Engineer: The target is a DUF3168 domain-containing protein, and the chain I have may be only one domain of it. The binder is a 68-residue minibinder. Here are the two sequences.

Target: MSHPILALRTALRALLVADPELNALLGGARIYDEAPRGADPPYVTFGEASAKDWSAGSLNGRQHALSLVAWSSQGGDAELLAILERIAALAADPPLVLDGHRLVLLRVAAEETARPDKAGLRRAVIRLAALTEPL

Starting binder: DLKAELREVIEEYRRKFGRLPASRRFYDYLVRKYDSIDESDPEALELLIRRGRFMIPELDAEARRRAR

Predicted complex (target, then binder):
């Protein structure tokens, strides 16, 4: 049985990697836990994740917050926002199977863009909220 | 009392189902828990009400105002 954060991340990664439209936007299955050295934009990385206890009485569960970060070297936000839009569509009620846990709900909580970094690399963040129960 | 309140949350979700990105799976989840948890476990009922309200934006926004 995986930790609930890992179980959710693994299932989400598999969902994203399998999607043809997202693959076309990224130019391949460029979805990483940590970007490889020299990774070519665009790509997606997993950001911060947390899981807090959300249990009472006979109900057990974890409340998750998890972020995904899209990266682009193109000027403007069009590529980033297209990537985020596709991720949001995939995160809308996906039928995910988690190792040792049940995904009760998943929703998009926030989306934001950031100013380019010093190398001109742009990023955008999509934040997901989830509830899991142990099996 | 708590089961009646949970029933109201479930009915609100049913009424607003098509306006949310939320799935039929979460609605089915709420109904199953309503059927299986009774008044002998009030803490579970209270949490289930909060879980239901978490995913209904209008109810969640109202709950946050009351907490402040």
């Amino acid at each position: 049985m995986s930790h609930p954060i890992l179980a959710l991340r693994t299932a989400l990664r598999a969902l994203l990697v399998a999607d043809p439209e997202l693959n076309a936007l990224l130019g391949g299955a460029r979805i990483y836990d940590e970007a490889p050295r020299g990774a070519d934009p665009p790509y997606v990385t997993f950001g911060e994740a947390s899981a807090k206890d959300w249990s009472a009485g006979s109900l057990n569960g974890r409340q998750h917050a998890l972020s995904l970060v899209a990266w682009s070297s193109q000027g403007g936000d069009a590529e980033l926002l297209a990537i985020l839009e596709r991720i949001a569509a995939l995160a809308a009620d996906p039928p995910l199977v988690l190792d040792g846990h049940r995904l009760v709900l998943l929703r998009v909580a926030a989306e934001e863009t950031a100013r380019p970094d010093k190398a001109g690399l742009r990023r955008a963040v999509i934040r997901l909220a989830a509830l899991t129960e142990p099996l | 009392d708590l089961k009646a309140e949970l029933r109201e949350v479930i009915e609100e979700y049913r009424r607003k189902f098509g306006r949310l990105p939320a799935s039929r799976r979460f609605y089915d989840y709420l109904v199953r828990k309503y059927d299986s948890i009774d008044e002998s476990d009030p803490e579970a009922l209270e949490l289930l009400i909060r879980r239901g309200r978490f995913m209904i934006p209008e109810l969640d926004a109202e709950a946050r105002r009351r907490a402040r």

How does the starting design sit?

Analyst: In the computed pose, the binder lays its second and third helices, and the loop between them, across the target's strands. From helix 2, binder Arg25 pairs with target Asp93, Phe26 rests on Val104, and Tyr29 and Lys33 both reach Glu133. From the loop, Ile37 covers Leu59 and Asp41 hydrogen-bonds Ser58. From helix 3, Leu47 and Leu48 cover Leu59, Leu47 also touches Trp54, Arg51 spans Trp54 to Glu133, and Met55 sits on Leu105 and Arg107. Nothing here is measured: the poses are computed, and each replacement's effect is inferred from how a structure prediction model rates the interface.

Engineer: The first round is L48F. Leu48, on helix 3, rests against target Leu59. Could you give me your best estimate of whether L48F strengthens, weakens or preserves binding to the target?

Analyst: Weakens, by this estimate, and by a wide margin. The baseline stays as it is. Phe48 still rests on Leu59, so the listed contacts don't explain the drop. The ring is bulkier than leucine's side chain and may simply crowd this spot.

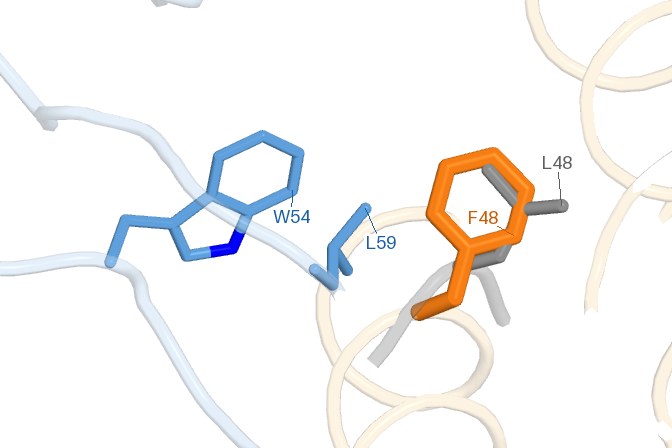
L48F in close-up, with the old side chain in gray, the new one in orange, and target Trp54 and Leu59 in blue. The close-ups each come from a single predicted structure, whose polar contacts are dashed; only those that persist from model to model count as bonds in the text.

Engineer: Next is Y29Q on helix 2. Tyr29 lies against target Val104 and Glu133 and hydrogen-bonds Glu133. If we swap in the Y29Q variant, does the binder hold onto the target any differently?

Analyst: Yes, it is predicted to lose hold, and badly. The baseline is unchanged. Gln29 keeps the touch on Val104 but loses both contacts with Glu133. Glutamine is polar yet has no aromatic ring, so it probably can't cover the same surface.

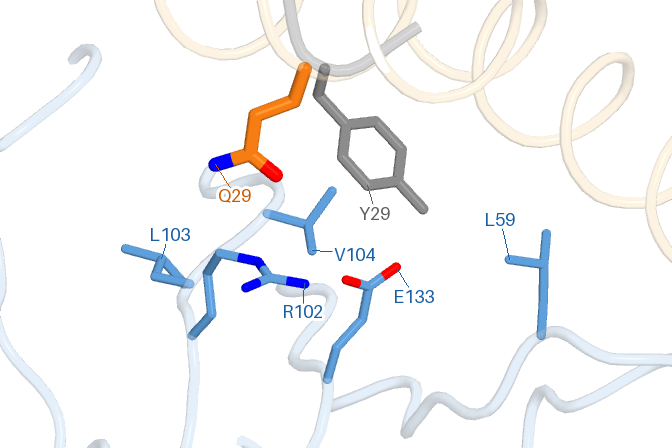
Y29Q in close-up, with target Leu59, Arg102, Leu103, Val104 and Glu133.

Engineer: This round has three replacements, all on helix 3: L47Y, R51K and M55Q. Leu47 covers Trp54, Ser55, Ala56 and Leu59. Arg51 hydrogen-bonds the backbone of Trp54, lies along Trp54, Leu59 and Leu131, and pairs with Glu133. Met55 touches Leu105 and Arg107. Before I put the set on the order sheet, tell me: does it hurt binding to the target?

Analyst: Yes, predicted binding suffers heavily, and the baseline stays. The model doesn't settle on a binding pose, so there are no new contacts to read. Three central positions change at once, and the round can't say which one does the damage.

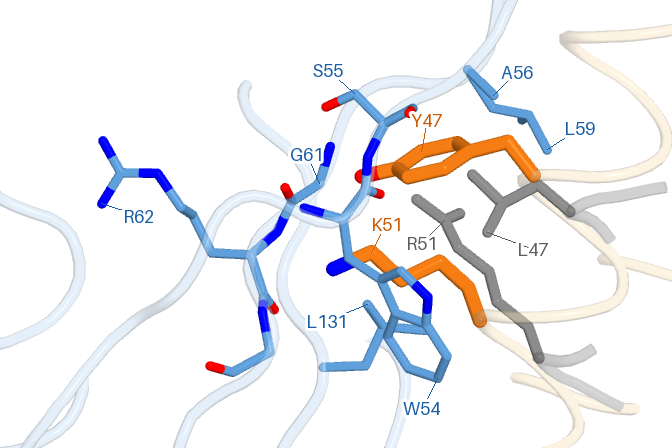
L47Y and R51K laid onto the earlier design's pose, near target Trp54, Ser55, Ala56, Leu59 and Leu131.

Engineer: Now R51Q alone. Arg51 still has the contacts I just listed. Could you give me your best estimate of whether R51Q strengthens, weakens or preserves binding to the target?

Analyst: Strengthens, by this estimate, so R51Q joins the baseline. Gln51 hydrogen-bonds Trp54 and rests on Trp54 and Leu131, giving up Leu59 and the salt bridge to Glu133. Lys33 still pairs with that glutamate, so a neutral polar side chain may be enough here.

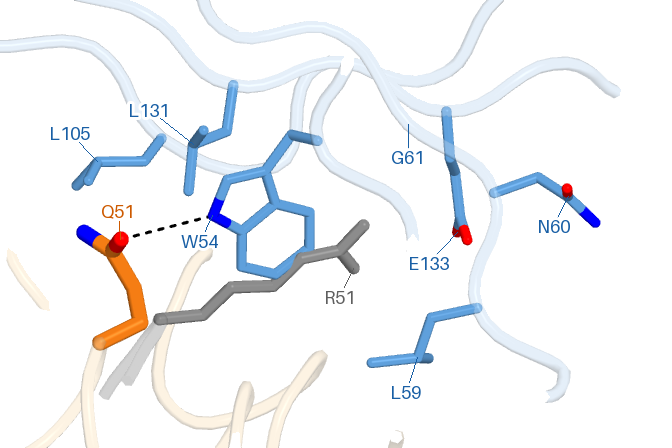
R51Q in close-up, with target Trp54, Leu59, Leu131 and Glu133 among the residues drawn.

Engineer: Then K33I, on helix 2. Lys33 lies on target Leu59 and forms a salt bridge with Glu133. If we swap in the K33I variant, does the binder hold onto the target any differently?

Analyst: Yes, it is predicted to lose hold, plainly though not drastically. The baseline stays. Ile33 keeps Leu59 but has no charge to offer Glu133, which is the likely cost. Binder Ile37 and Leu47 also lose their contacts with Leu59, so the greasy patch doesn't gain overall.

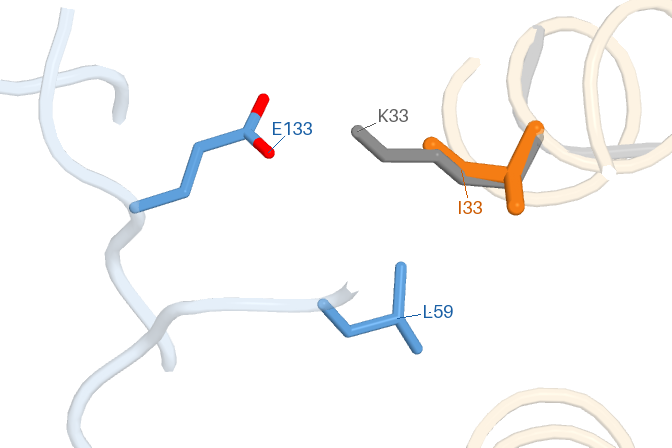
K33I in close-up, with target Leu59 and Glu133.

Engineer: Back to helix 3 for M55E. Met55 rests on target Leu105 and Arg107. Before I put M55E on the order sheet, tell me: does it hurt binding to the target?

Analyst: No, it is actually predicted to help, and M55E joins the baseline. Glu55 stays against Leu105 and forms a salt bridge with Arg107. A negative charge facing a positive one is the likely benefit. Elsewhere, Tyr29 gains a hydrogen bond to Glu133 and Glu62 reaches Arg107, while binder Arg32 drops a salt bridge with Glu133.

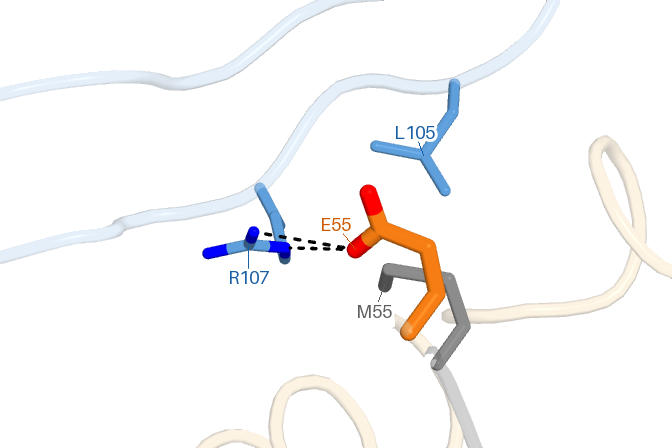
M55E in close-up, with target Leu105 and Arg107.

Engineer: Three replacements together: R19D, K33R and D38P. Arg19 and Asp38 are in loops and have no steady contact with the target. Lys33 still lies on Leu59 and pairs with Glu133. Could you give me your best estimate of whether the set strengthens, weakens or preserves binding to the target?

Analyst: Strengthens, by this estimate, and all three join the baseline. Arg33 keeps both of Lys33's contacts, though it sits near target Arg102, a like charge. Asp19 and Pro38 still touch nothing steadily. Ala22 now meets Ala92 and Leu48 meets Trp54, while Glu62 leaves Arg107. The gain belongs to the set, and the contacts don't show which member earns it.

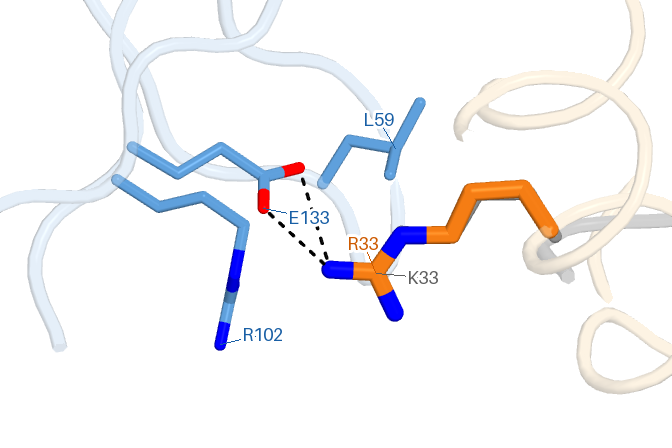
K33R in close-up, with target Leu59, Arg102 and Glu133.

Engineer: Another trio, on helix 3: A44R, Q51N and E58A. Ala44 sits on target Leu59. Gln51 hydrogen-bonds Trp54 and touches Trp54 and Leu131. Glu58 rests on Arg107 and forms a salt bridge with it. If we swap in this variant, does the binder hold onto the target any differently?

Analyst: Yes, it is predicted to lose hold, by a large margin. The baseline stays. No trustworthy pose comes back, so the new side chains can't be placed. A long, charged arginine on greasy Leu59 looks like a poor match, but the other two replacements may contribute as well.

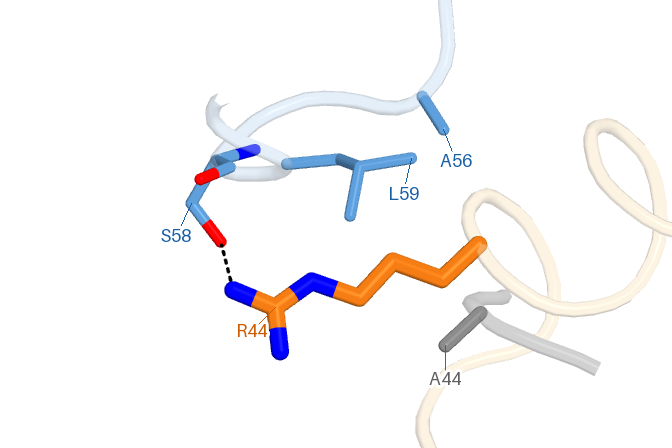
A44R in close-up, with target Ala56, Ser58 and Leu59.

Engineer: Next, L2A, A22S and E58I. Leu2, on helix 1, has no steady contact with the target. Ala22, on helix 2, touches Ala92. Glu58 has the Arg107 contacts I just described. Before I put these on the order sheet, tell me: do they hurt binding to the target?

Analyst: No, the set is predicted to be essentially neutral. It isn't carried forward, so the baseline stays. Ser22 still touches Ala92, and Ala2 touches nothing steadily. Ile58 rests on Arg107 without the salt bridge. Glu55 now rests on Arg107 too, perhaps covering part of that loss, while Glu62 leaves Val108.

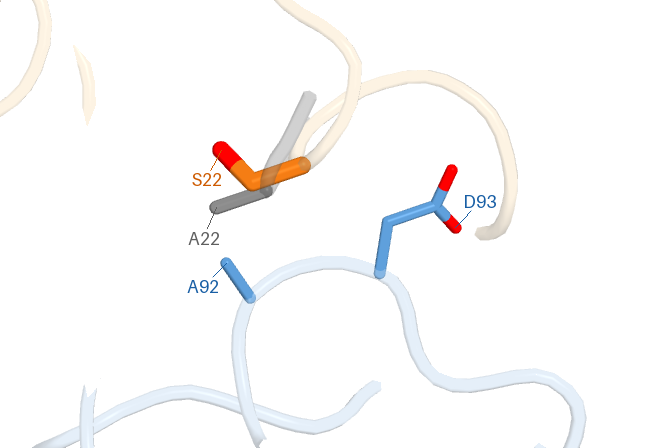
A22S in close-up, with target Ala92 and Asp93.

Engineer: Now R25L, R33W and Q51V. Arg25 hydrogen-bonds the backbone of target Pro94 and rests on Leu103 and Val104. Arg33 lies on Leu59, close to Arg102, and pairs with Glu133. Gln51 bonds to Trp54 and touches Leu131. Could you give me your best estimate of whether the set strengthens, weakens or preserves binding to the target?

Analyst: Weakens, by this estimate, and severely. The baseline stays. The whole pose shifts. Leu25 keeps only Leu103, Trp33 only Leu59, and Val51 only Trp54. All three replacements swap polar or charged side chains for greasy ones, and the lost hydrogen bonds and salt bridge probably matter, though no single change can be blamed. Arg32 does pick up a salt bridge with Glu133, but Tyr29 loses its hydrogen bond there.

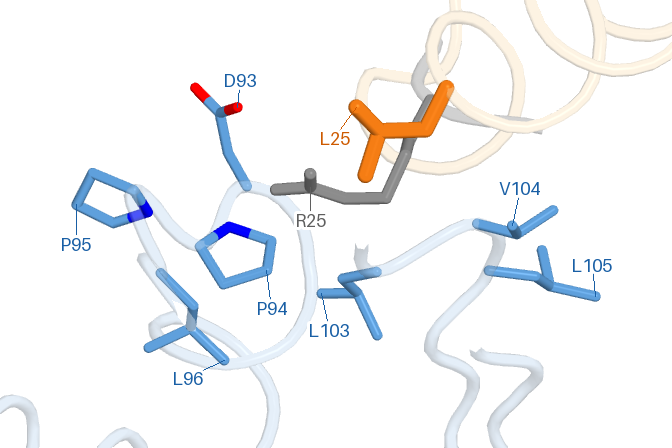
R25L in close-up, with target Asp93, Pro94, Leu103 and Val104 among the residues drawn.

Engineer: A single replacement on helix 2: D28R. Asp28 has no steady contact with the target. If we swap in the D28R variant, does the binder hold onto the target any differently?

Analyst: Yes, it is predicted to lose hold, by a wide margin. The baseline stays. The model can't place the binder with any confidence. Since Asp28 touches nothing on the target, the contacts don't explain this result.

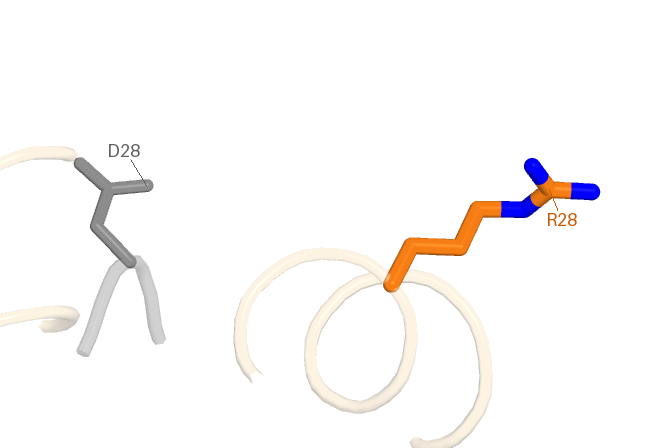
D28R laid onto the earlier design's pose, with no target residue close enough to be drawn.

Engineer: Then E55D. Glu55 rests on target Leu105 and forms a salt bridge with Arg107, and aspartate carries the same charge. Before I put E55D on the order sheet, tell me: does it hurt binding to the target?

Analyst: Yes, predicted binding suffers greatly, and the baseline stays. Again there is no dependable pose to inspect. Aspartate is one carbon shorter, so it may not reach Arg107 while still covering Leu105.

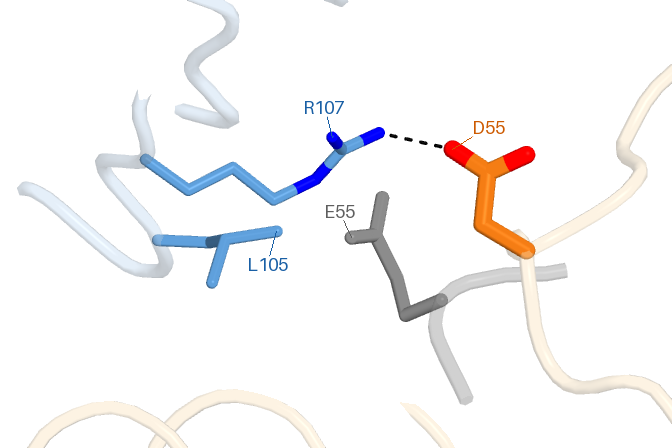
E55D in close-up, with target Leu105 and Arg107.

Engineer: Let's look at A22S by itself, without L2A and E58I. Ala22 touches target Ala92. Could you give me your best estimate of whether A22S strengthens, weakens or preserves binding to the target?

Analyst: Weakens, by this estimate, and strongly. The baseline stays. The model loses the pose, although the same replacement sits quietly in the earlier trio. Serine adds only a small polar group, and the contacts don't explain why the two rounds disagree. I'd treat this position as uncertain.

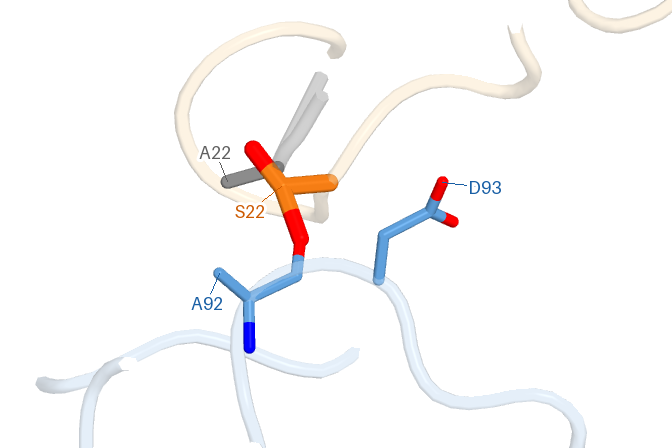
A22S as a single replacement, in close-up with target Ala92 and Asp93.

Engineer: Three more: R33D, Q51F and R65W. Arg33 lies on target Leu59 and pairs with Glu133, near Arg102. Gln51 bonds to Trp54 and touches Leu131. Arg65, late on helix 3, only grazes Val108 and Ala109. If we swap in this variant, does the binder hold onto the target any differently?

Analyst: Yes, it is predicted to lose hold, plainly but not by the widest margin. The baseline stays. Phe51 covers Trp54, Leu105 and Leu131, and Trp65 reaches Glu111, so there is new contact. But Asp33 hardly meets Leu59 and can't pair with Glu133, since both are negative. That is a likely cost, though the round doesn't isolate it. Tyr29 also lets go of Glu133, while Arg32 pairs with it.

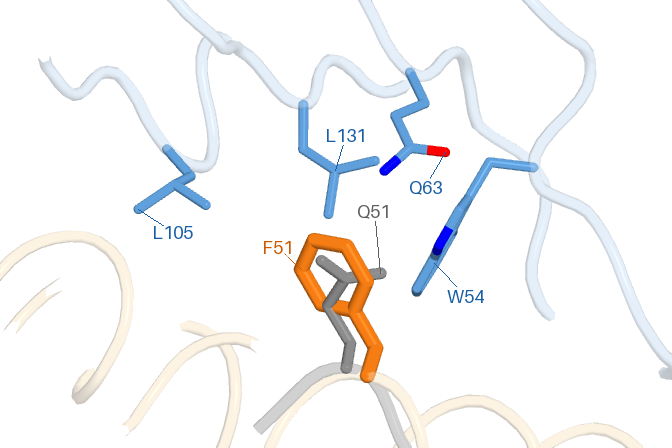
Q51F in close-up, with target Trp54, Gln63, Leu105 and Leu131.

Engineer: Next, R25M, F26L and A44R. Arg25 bonds to the backbone of target Pro94 and rests on Leu103 and Val104. Phe26 covers Val104 and Leu105. Ala44 sits on Leu59. Before I put these on the order sheet, tell me: do they hurt binding to the target?

Analyst: Yes, predicted binding suffers badly, and the baseline stays. No reliable pose emerges. Methionine can't replace arginine's charge, leucine lacks phenylalanine's ring, and arginine is large for Ala44's place. Any of these could contribute, and the round doesn't separate them.

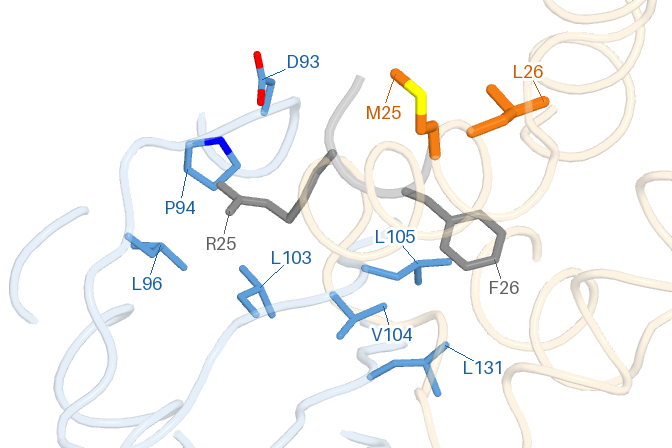
R25M and F26L laid onto the earlier design's pose, with target Pro94, Leu103, Val104 and Leu105 among the residues drawn.

Engineer: And E43D, E55R and R66N, all on helix 3. Glu43 rests on target Ala56. Glu55 touches Leu105 and pairs with Arg107. Arg66 forms a salt bridge with Glu111. Could you give me your best estimate of whether the set strengthens, weakens or preserves binding to the target?

Analyst: Weakens, by this estimate, and by a lot. The baseline stays. Asp43 keeps Ala56, but Arg55 now faces Arg107, positive against positive, and Asn66 has no steady contact. Swapping an attraction for a repulsion at position 55 is a likely cause, though the lost pairing with Glu111 may add to it.

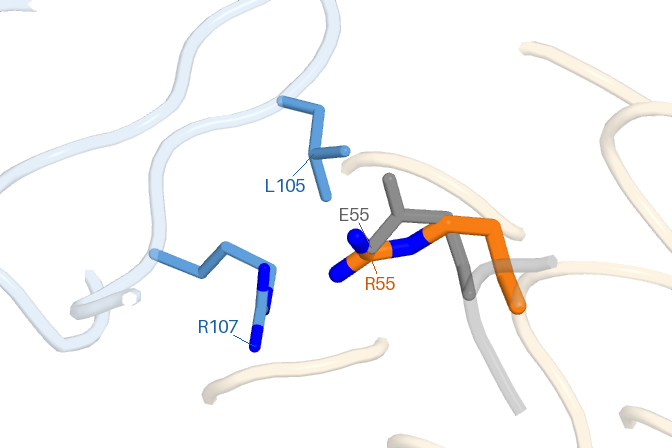
E55R in close-up, with target Leu105 and Arg107.

Engineer: So where does the baseline end up?

Analyst: It carries R19D, K33R, D38P, R51Q and M55E. It is predicted to be far better than the start, with a confident computed interface. Whether it really binds is unknown.

Final binder: DLKAELREVIEEYRRKFGDLPASRRFYDYLVRRYDSIPESDPEALELLIRQGRFEIPELDAEARRRAR

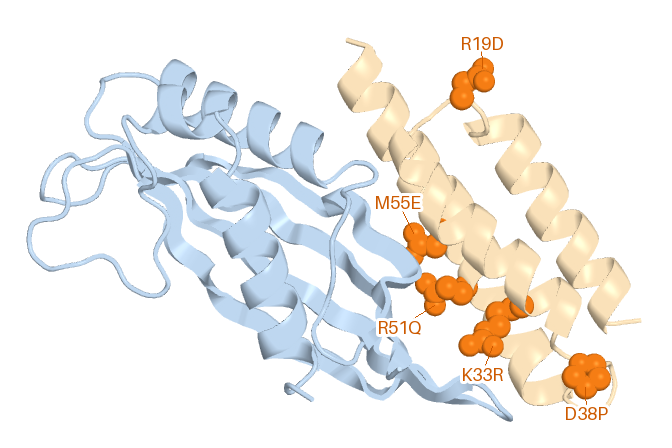
The whole final complex, with the target in pale blue, the binder in pale orange, and the side chains that differ from the start as orange spheres.

Engineer: What does this target want from a binder?

Analyst: The predictions favor matching its charges around a greasy center. At position 55, facing Arg107 and Leu105, they favor glutamate: the shorter aspartate fares far worse alone, and arginine fares badly in a set. At 33, facing Glu133 and Leu59, they favor a positive side chain. Isoleucine alone is worse, and the sets with tryptophan or aspartate also fall. At 51, beside Trp54, glutamine beats arginine, while every set that puts something else there does worse.

Tyr29 seems worth keeping for its ring and its reach to Glu133, and Leu48 for its modest size against Leu59. Arg25, Phe26, Ala44 and Leu47 look best left alone, but they change only in sets, so that advice is softer. Ile37 and Asp41 hold their contacts untested. Glu58's salt bridge looks less essential, since one set without it breaks even.

What to avoid, on these predictions, is a like charge facing Arg107 or Glu133, extra bulk at position 48, and the assumption that a residue without target contacts is free to change: D28R says otherwise.